A methionine on a strand, between an aspartate and a tyrosine, marked one end of the site on the target, a PhiE125 gp8 family phage protein from Acetobacter. Loops flanked it, and arginine-rich helices lay at the other end. A 91-residue minibinder reached across the site with two helices. All structures and binding outcomes described here were predicted by computer, not measured.

The target sequence was: MRTISVSAPAQLVALALLADLKADLGIADSAQDGRLNSLILDASGLVLDYIGRPVLDASWRDVIDIRPGDARLSLMLGIWPVTKITAFGVHGAAPFTPDQISNLDIMHDSGIVYPPASGPALWPPGRYIVTYQAGYIAPVVEGGAVVEAGTIPRAMSSAVLIAAKAAWHAADRDPSLRSESEQGTGSSSWVAAASGAGGLPQEAADRISRYRSGGLR

The starting binder, the first parent, was: MSLEEIIERFLVQMQRAMRHFTLNMRRLIEELADLLERLAKADGEKAESLVEAIELVVEEMESLYRAFKRRVSRIFDRFIRALRRYLEEHS

The predicted pose of the binder on its target:
Amino acid sequence: MRTISVSAPAQLVALALLADLKADLGIADSAQDGRLNSLILDASGLVLDYIGRPVLDASWRDVIDIRPGDARLSLMLGIWPVTKITAFGVHGAAPFTPDQISNLDIMHDSGIVYPPASGPALWPPGRYIVTYQAGYIAPVVEGGAVVEAGTIPRAMSSAVLIAAKAAWHAADRDPSLRSESEQGTGSSSWVAAASGAGGLPQEAADRISRYRSGGLR
Amino acid sequence: MSLEEIIERFLVQMQRAMRHFTLNMRRLIEELADLLERLAKADGEKAESLVEAIELVVEEMESLYRAFKRRVSRIFDRFIRALRRYLEEHS
């Protein structure tokens, strides 16, 4: 199976809200907002790296080959959750019409596509080409207020907040670590102790392990 | 489409929905059980963090149930539409 991105590469986005980080830290004013946003973005990057698969909303194309004798109960799309399938076809045949696509038996949360219930029990041999929208949608914040909530699981945003809080407290405890982190060196000794968790506190990694490849489907 | 085919499609789709829900709910229950075992051995900040993790697993269970309900509703809608089309073709 081969999965390729059809849309432009995703930019790093915040997976957690500034308001939530400020509430966790007991910070009411806006004096530190720039620094706190940087910590959220850094922690968001660590969470995405730990998960190790694309999870943000984008357009994808899968090429799935079924060999003679290897007929399958289902097609497993590479990226989930699936918002919609935009094209579906078998190489050498006419592509599915929009009506045929709307009638596919899709498990959106897992990216599993079953054969039509009135047809064969298994997907027949062939080269399947599926184009689709999939992934979680980050919240949209304007003027400090959430205008669109998005679909980021709360376990992911919780892991980001845990990691951002850890970075904040490390820099607060030793201001020289803050300067080194801003220069691209420094606080790595505390984060490196959790190297098996990809630079995340173990607590954060534990919350998001289910989203890694081979997790819940 | 024959009546038998309409019924078969409905039953297959329901069986697939039930299998997916059951498998994923079982995995979440196993995760919950592990967290509860760890909570029984923990105190202070560790216990509070484990309670938060348990709350997040419960939220995921609720999300799985809502996705299951939406899928079952779509299966029922497809089934009713197919039945109505069948009746129109045989009236």
């Amino acid at each position: 199976m081969r999965t390729i991105s059809v849309s432009a590469p995703a930019q790093l986005v915040a997976l957690a809200l500034l308001a939530d980080l400020k509430a966790d830290l007991g910070i009411a004013d806006s004096a530190q907002d720039g620094r706190l946003n940087s910590l959220i973005l850094d922690a968001s990057g660590l969470v995405l790296d730990y998960i190790g698969r694309p999870v943000l909303d984008a357009s994808w194309r899968d090429v799935i080959d079924i060999r003679p004798g290897d007929a399958r109960l289902s097609l497993m799309l590479g990226i989930w959750p699936v918002t919609k399938i935009t094209a579906f076809g078998v190489h050498g045949a006419a592509p599915f019409t929009p009506d045929q696509i709307s009638n596919l038996d899709i498990m959106h949360d897992s990216g599993i596509v079953y054969p039509p219930a009135s047809g064969p029990a298994l997907w027949p041999p062939g080269r399947y080409i599926v184009t689709y929208q999939a992934g979680y949608i980050a919240p949209v914040v304007e003027g400090g207020a959430v205008v669109e909530a998005g679909t980021i699981p709360r376990a992911m945003s919780s892991a980001v907040l845990i990691a951002a809080k850890a970075a904040w407290h490390a820099a607060d405890r030793d201001p020289s670590l803050r300067s080194e982190s801003e220069q691209g060196t420094g606080s790595s000794s505390w984060v490196a102790a959790a190297s098996g968790a990809g630079g995340l506190p173990q607590e954060a990694a534990d919350r998001i392990s289910r989203y890694r490849s081979g997790g819940l489907r | 489409m024959s009546l038998e085919e309409i019924i078969e499609r409905f039953l297959v789709q329901m069986q697939r929905a039930m299998r997916h829900f059951t498998l994923n709910m079982r995995r979440l229950i196993e995760e919950l059980a592990d967290l509860l075992e760890r909570l029984a051995k923990a105190d202070g900040e560790k216990a509070e963090s484990l309670v938060e993790a348990i709350e997040l697993v419960v939220e995921e269970m609720e999300s799985l149930y809502r996705a299951f309900k939406r899928r079952v509703s779509r299966i029922f809608d497809r089934f009713i539409r197919a039945l109505r089309r069948y009746l129109e073709e045989h009236s």

Substitutions were made in the binder, and each mutant was compared with its parent, the best design up to that point.

With arginine in place of Glu8, predicted affinity was gained. The glutamate, on the first helix, had made no lasting contact, whereas the longer arginine donated a hydrogen bond to the backbone of target Ala117, plausibly securing that loop. This mutant became the parent.

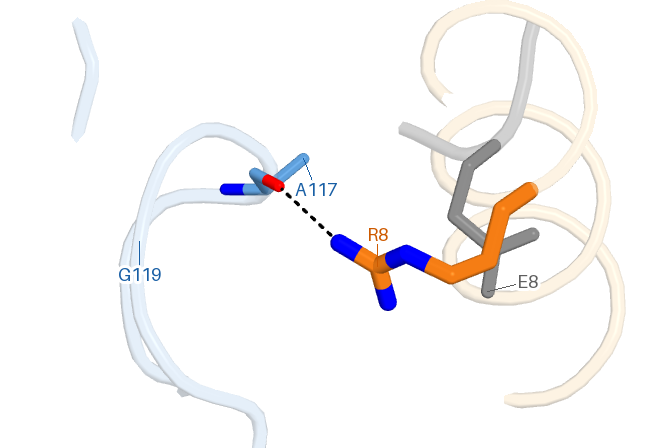
Arginine in place of Glu8 beside target Ala117 and Gly119, with the old side chain gray, the new one orange and target residues blue. Dashes in these pictures mark polar contacts in a single prediction; the discussion ignores those that don't recur across predictions.

The mutant with glutamate in place of Arg19, on the first helix, was modelled as a far weaker binder. It had no reliable docked arrangement and was set aside. Since the arginine had made no persistent contact, the contacts did not explain the loss.

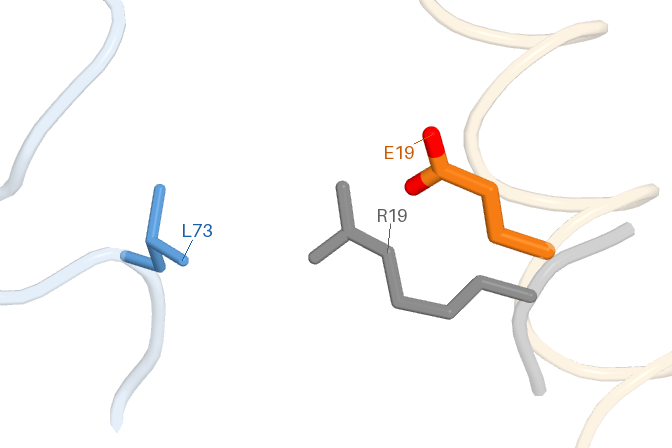
Glutamate in place of Arg19, near target Leu73.

Serine in place of Arg9, tyrosine in place of Arg16 and glutamate in place of Val57 made for a far worse predicted binder, with no dependable placement. Arg9 had lain against target Ala117 and Ser118, and Val57 had grazed target Arg210. Arg16 had formed a salt bridge with target Asp105, packed on Tyr114 and hydrogen-bonded to the Pro115 backbone. Tyrosine could not supply its charge, though blame could not be assigned to one substitution.

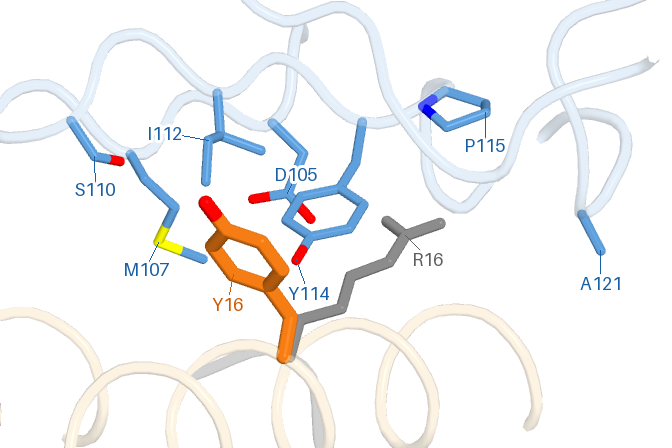
Tyrosine in place of Arg16, overlaid on the parent's pose, with target Asp105, Tyr114 and Pro115.

With proline in place of Glu31, computed binding trailed the parent's by far. The salt bridge from this position to target Arg210 vanished, and a new one from binder Glu60 evidently did not compensate. Proline may also have distorted the first helix, since binder Asn24 lost its hydrogen bond to the target Arg217 backbone.

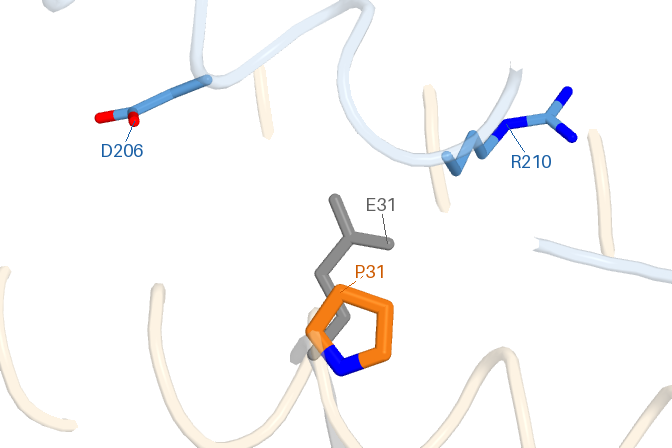
Proline in place of Glu31, with target Asp206 and Arg210.

Leucine in place of Glu52, tyrosine in place of Leu56 and threonine in place of Glu59 greatly weakened the modelled interface, leaving the docking uncertain. On the second helix, Glu52 and Glu59 had paired with target Arg207 and Arg154 respectively, while Leu56 nestled against both arginines and Ala155. Lost charge pairing, crowding by tyrosine, or both could have been responsible.

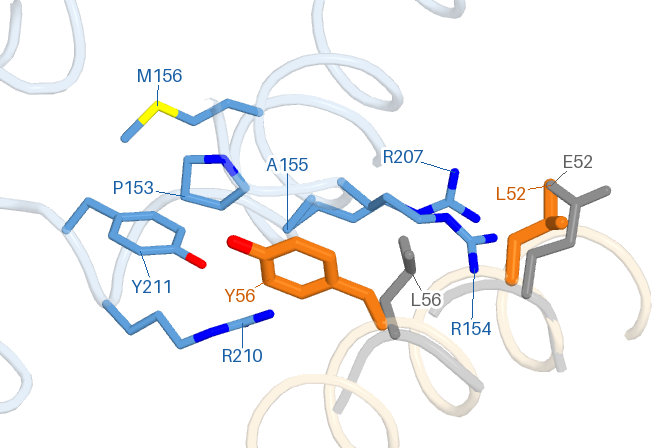
Leucine in place of Glu52 and tyrosine in place of Leu56, overlaid on the parent's pose, with target Arg154, Ala155 and Arg207.

With methionine in place of Asn24, histidine in place of Leu64 and lysine in place of Arg71, predicted affinity rose. Met24 traded the hydrogen bond to the target Arg217 backbone for nonpolar packing on target Leu216. His64 packed against and hydrogen-bonded to target Asp109, which leucine had only brushed. Lys71 kept arginine's contacts with target Asp105 and Met107 and added a hydrogen bond to the Ile106 backbone. Their separate contributions were unresolved, and all three passed into the new parent.

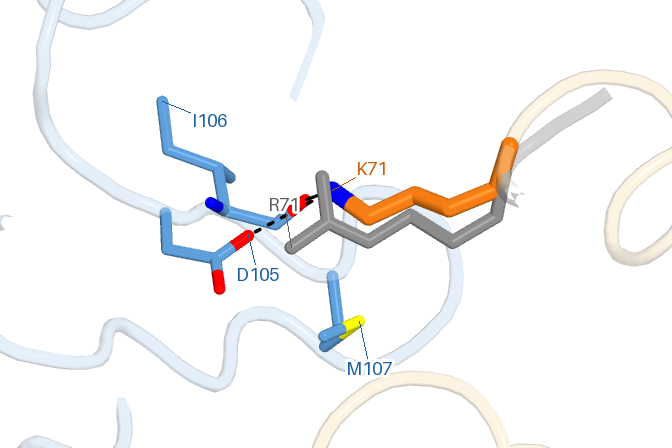
Lysine in place of Arg71, with target Asp105, Ile106 and Met107.

The mutant with phenylalanine in place of His20, tyrosine in place of Glu59 and arginine in place of Lys71 appeared far weaker in the model, which could not place it with confidence. His20 had packed on target Met107 and Ser110 and hydrogen-bonded to the serine, a bond phenylalanine cannot make. Tyrosine also removed the charge facing target Arg154. Arg71 had served in earlier parents and seemed the least likely cause.

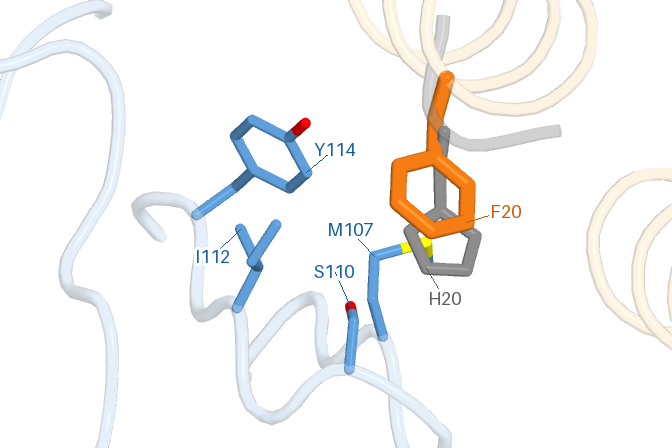
Phenylalanine in place of His20, with target Met107, Ser110, Ile112 and Tyr114.

Glutamate in place of Arg16, methionine in place of Glu59 and tyrosine in place of His64 gave a much poorer predicted binder, without a trustworthy pose. The parent's residues had engaged target Asp105, Arg154 and Asp109 respectively. Glu16 would have set like charges together at Asp105, one of several possible penalties.

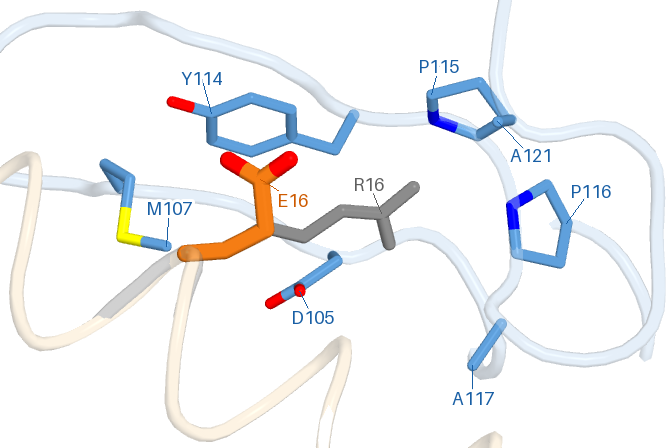
Glutamate in place of Arg16, overlaid on the parent's pose, with target Asp105, Tyr114 and Pro115.

With methionine in place of Arg16, serine in place of Glu31 and glycine in place of Arg38, predicted binding fell far behind the parent's. No convincing complex emerged. These neutral residues could not form the parent's salt bridges to target Asp105, Arg210 and Asp206, and glycine may have loosened the first helix.

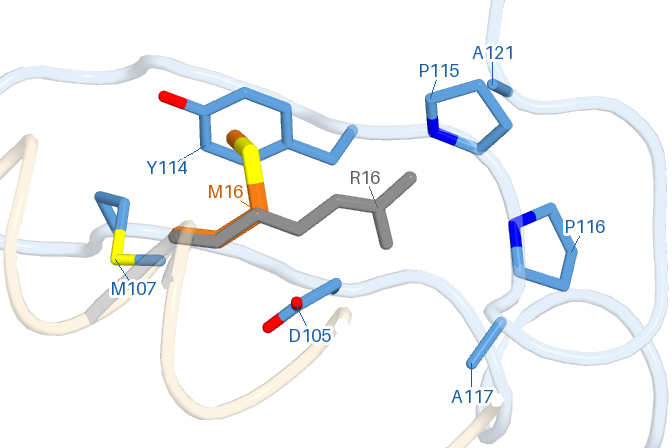
Methionine in place of Arg16, overlaid on the parent's pose, with target Asp105, Met107 and Tyr114.

Leucine in place of Gln13, arginine in place of Glu31 and aspartate in place of Ala53 severely weakened the computed interface, and the binder's position became uncertain. Gln13 had rested on target Ala117, and Ala53 had just reached target Arg207. Repulsion between Arg31 and target Arg210 was a plausible cause, though it was not tested alone.

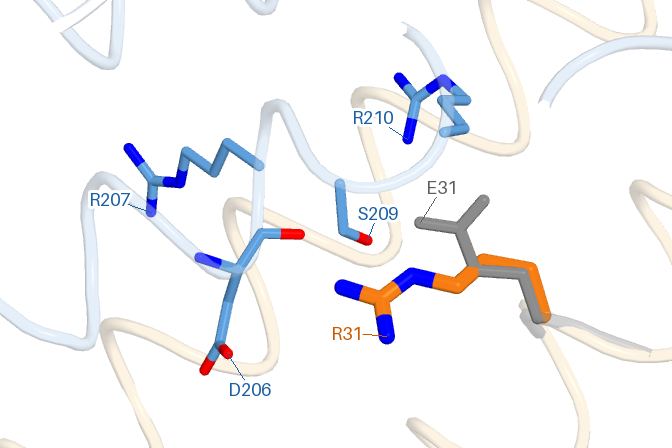
Arginine in place of Glu31, overlaid on the parent's pose, with target Asp206, Arg207 and Arg210.

As a result of threonine in place of His20, much predicted affinity was lost. Threonine still packed on target Met107 but neither packed on nor hydrogen-bonded to Ser110. Like the phenylalanine mutant, this suggested that the position needed histidine's combination of reach and polarity.

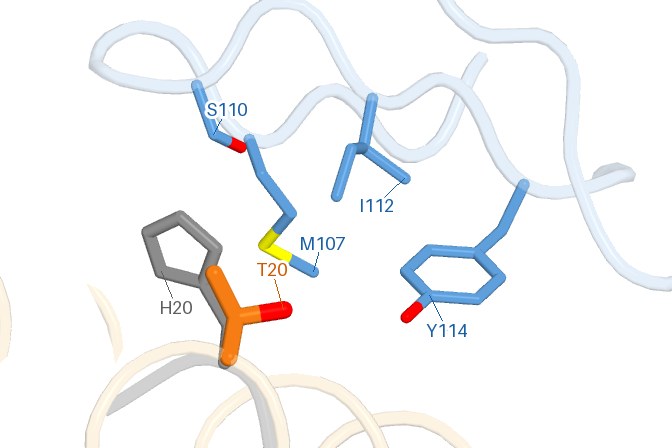
Threonine in place of His20, with target Met107 and Ser110.

The mutant with histidine in place of Ser63 was modelled as a much weaker binder. Serine had made no regular contact, and histidine merely skimmed target Asp109. Meanwhile binder Glu60 lost its packing and salt bridge with target Arg210, and Glu31 its packing there, so the bulkier ring may have shifted the second helix.

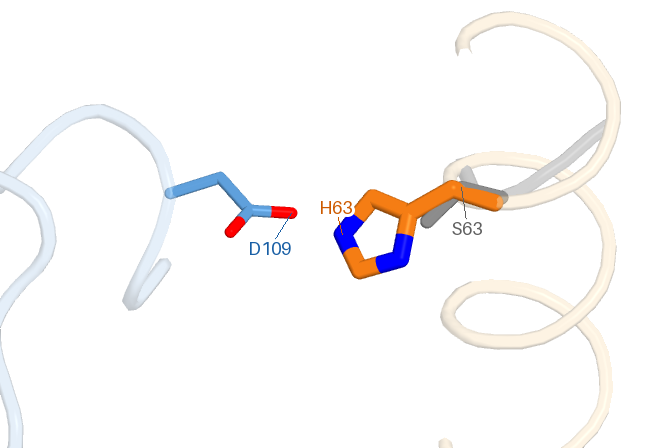
Histidine in place of Ser63, near target Asp109.

Tryptophan in place of Arg9, aspartate in place of Glu52 and aspartate in place of Glu60 made for a far worse predicted binder. The shorter acids kept their salt bridges to target Arg207 and Arg210, although Asp60 no longer packed on the latter. Trp9 touched target Ala117 but not Ser118, and the backbone hydrogen bonds made by binder Arg8 and Lys71 disappeared. The large indole might have displaced the binder.

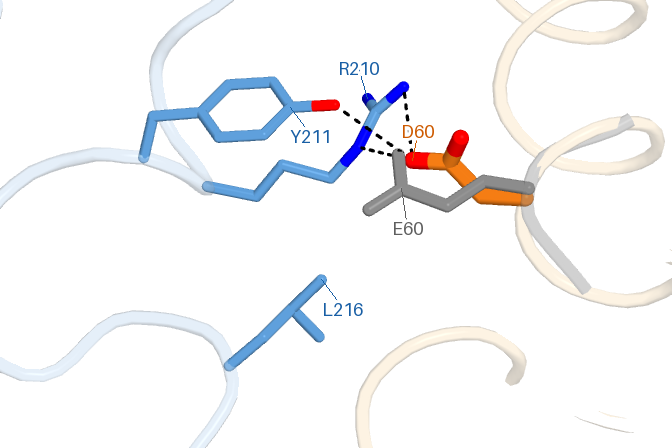
Aspartate in place of Glu60, with target Arg210, Tyr211 and Leu216.

With isoleucine in place of Val12, glutamate in place of Arg19 and aspartate in place of Glu60, computed binding resembled that of the parent, which was retained. Ile12 lightly touched target Ala117 and Ala121, and Glu19 gave up only glancing contacts with target Leu73 and Tyr114. Asp60 preserved the salt bridge to target Arg210 and the hydrogen bond to Tyr211, so it probably had not caused the preceding loss alone.

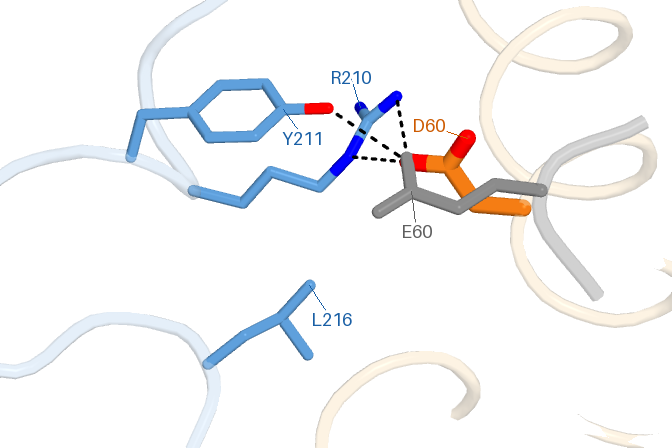
Aspartate in place of Glu60, beside target Arg210 and Tyr211.

Isoleucine in place of Arg9 and glutamate in place of Arg19 strengthened the modelled interface, and both were carried forward. Ile9 packed on target Ala117 and Ser118 as arginine had, and binder Val12 now settled against Ala117, suggesting that compact nonpolar groups suited this loop. Glu19 made no lasting contact, and its earlier penalty in a different parent remained unexplained.

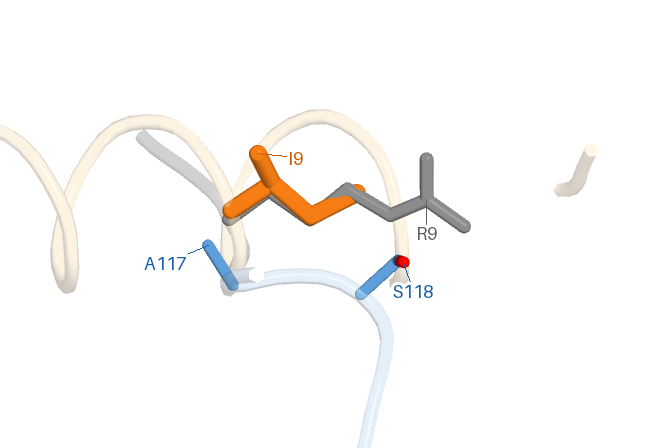
Isoleucine in place of Arg9, with target Ala117 and Ser118.

With isoleucine in place of Val12, predicted affinity was neither gained nor lost to any clear degree. Both residues packed on target Ala117, the extra carbon apparently adding little, and valine stayed.

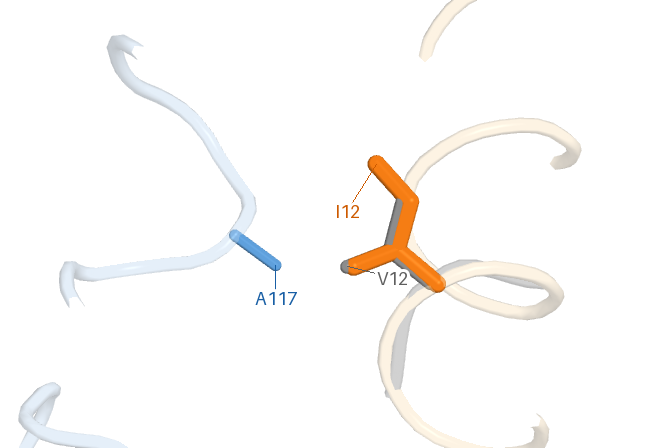
Isoleucine in place of Val12, beside target Ala117.

The best design thus carried Arg8, Ile9, Glu19, Met24, His64 and Lys71. It was predicted to bind far better than the starting design, through a confidently modelled interface.

Its sequence was: MSLEEIIRIFLVQMQRAMEHFTLMMRRLIEELADLLERLAKADGEKAESLVEAIELVVEEMESHYRAFKRKVSRIFDRFIRALRRYLEEHS

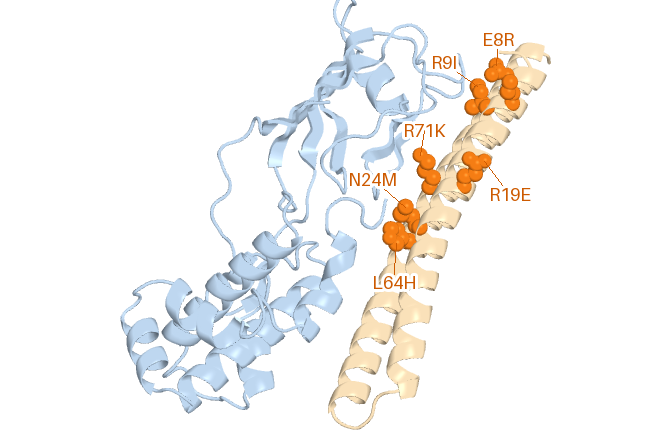
The final complex, with the target pale blue, the binder pale orange and side chains differing from the start as orange spheres.

The predictions favored a binder that matched the target's charges: Arg16 and Lys71 facing target Asp105, Arg38 facing Asp206, and glutamates at 31, 52 and 59 facing target Arg210, Arg207 and Arg154. Most of this evidence came from combined substitutions. Histidine suited binder position 20, against target Met107 and Ser110, and position 64, against Asp109. Moderately sized nonpolar residues suited positions 9 and 12 at target Ala117, 24 and 28 at target Leu216, and 56 between the target's arginines. Arginine was favored at position 8, although its backbone hydrogen bond was not evident in the final complex. The changes to avoid, by these predictions, were removal or reversal of the paired charges, proline at 31, replacement of His20, histidine at 63 and, less certainly, large aromatic rings at 9 or 56.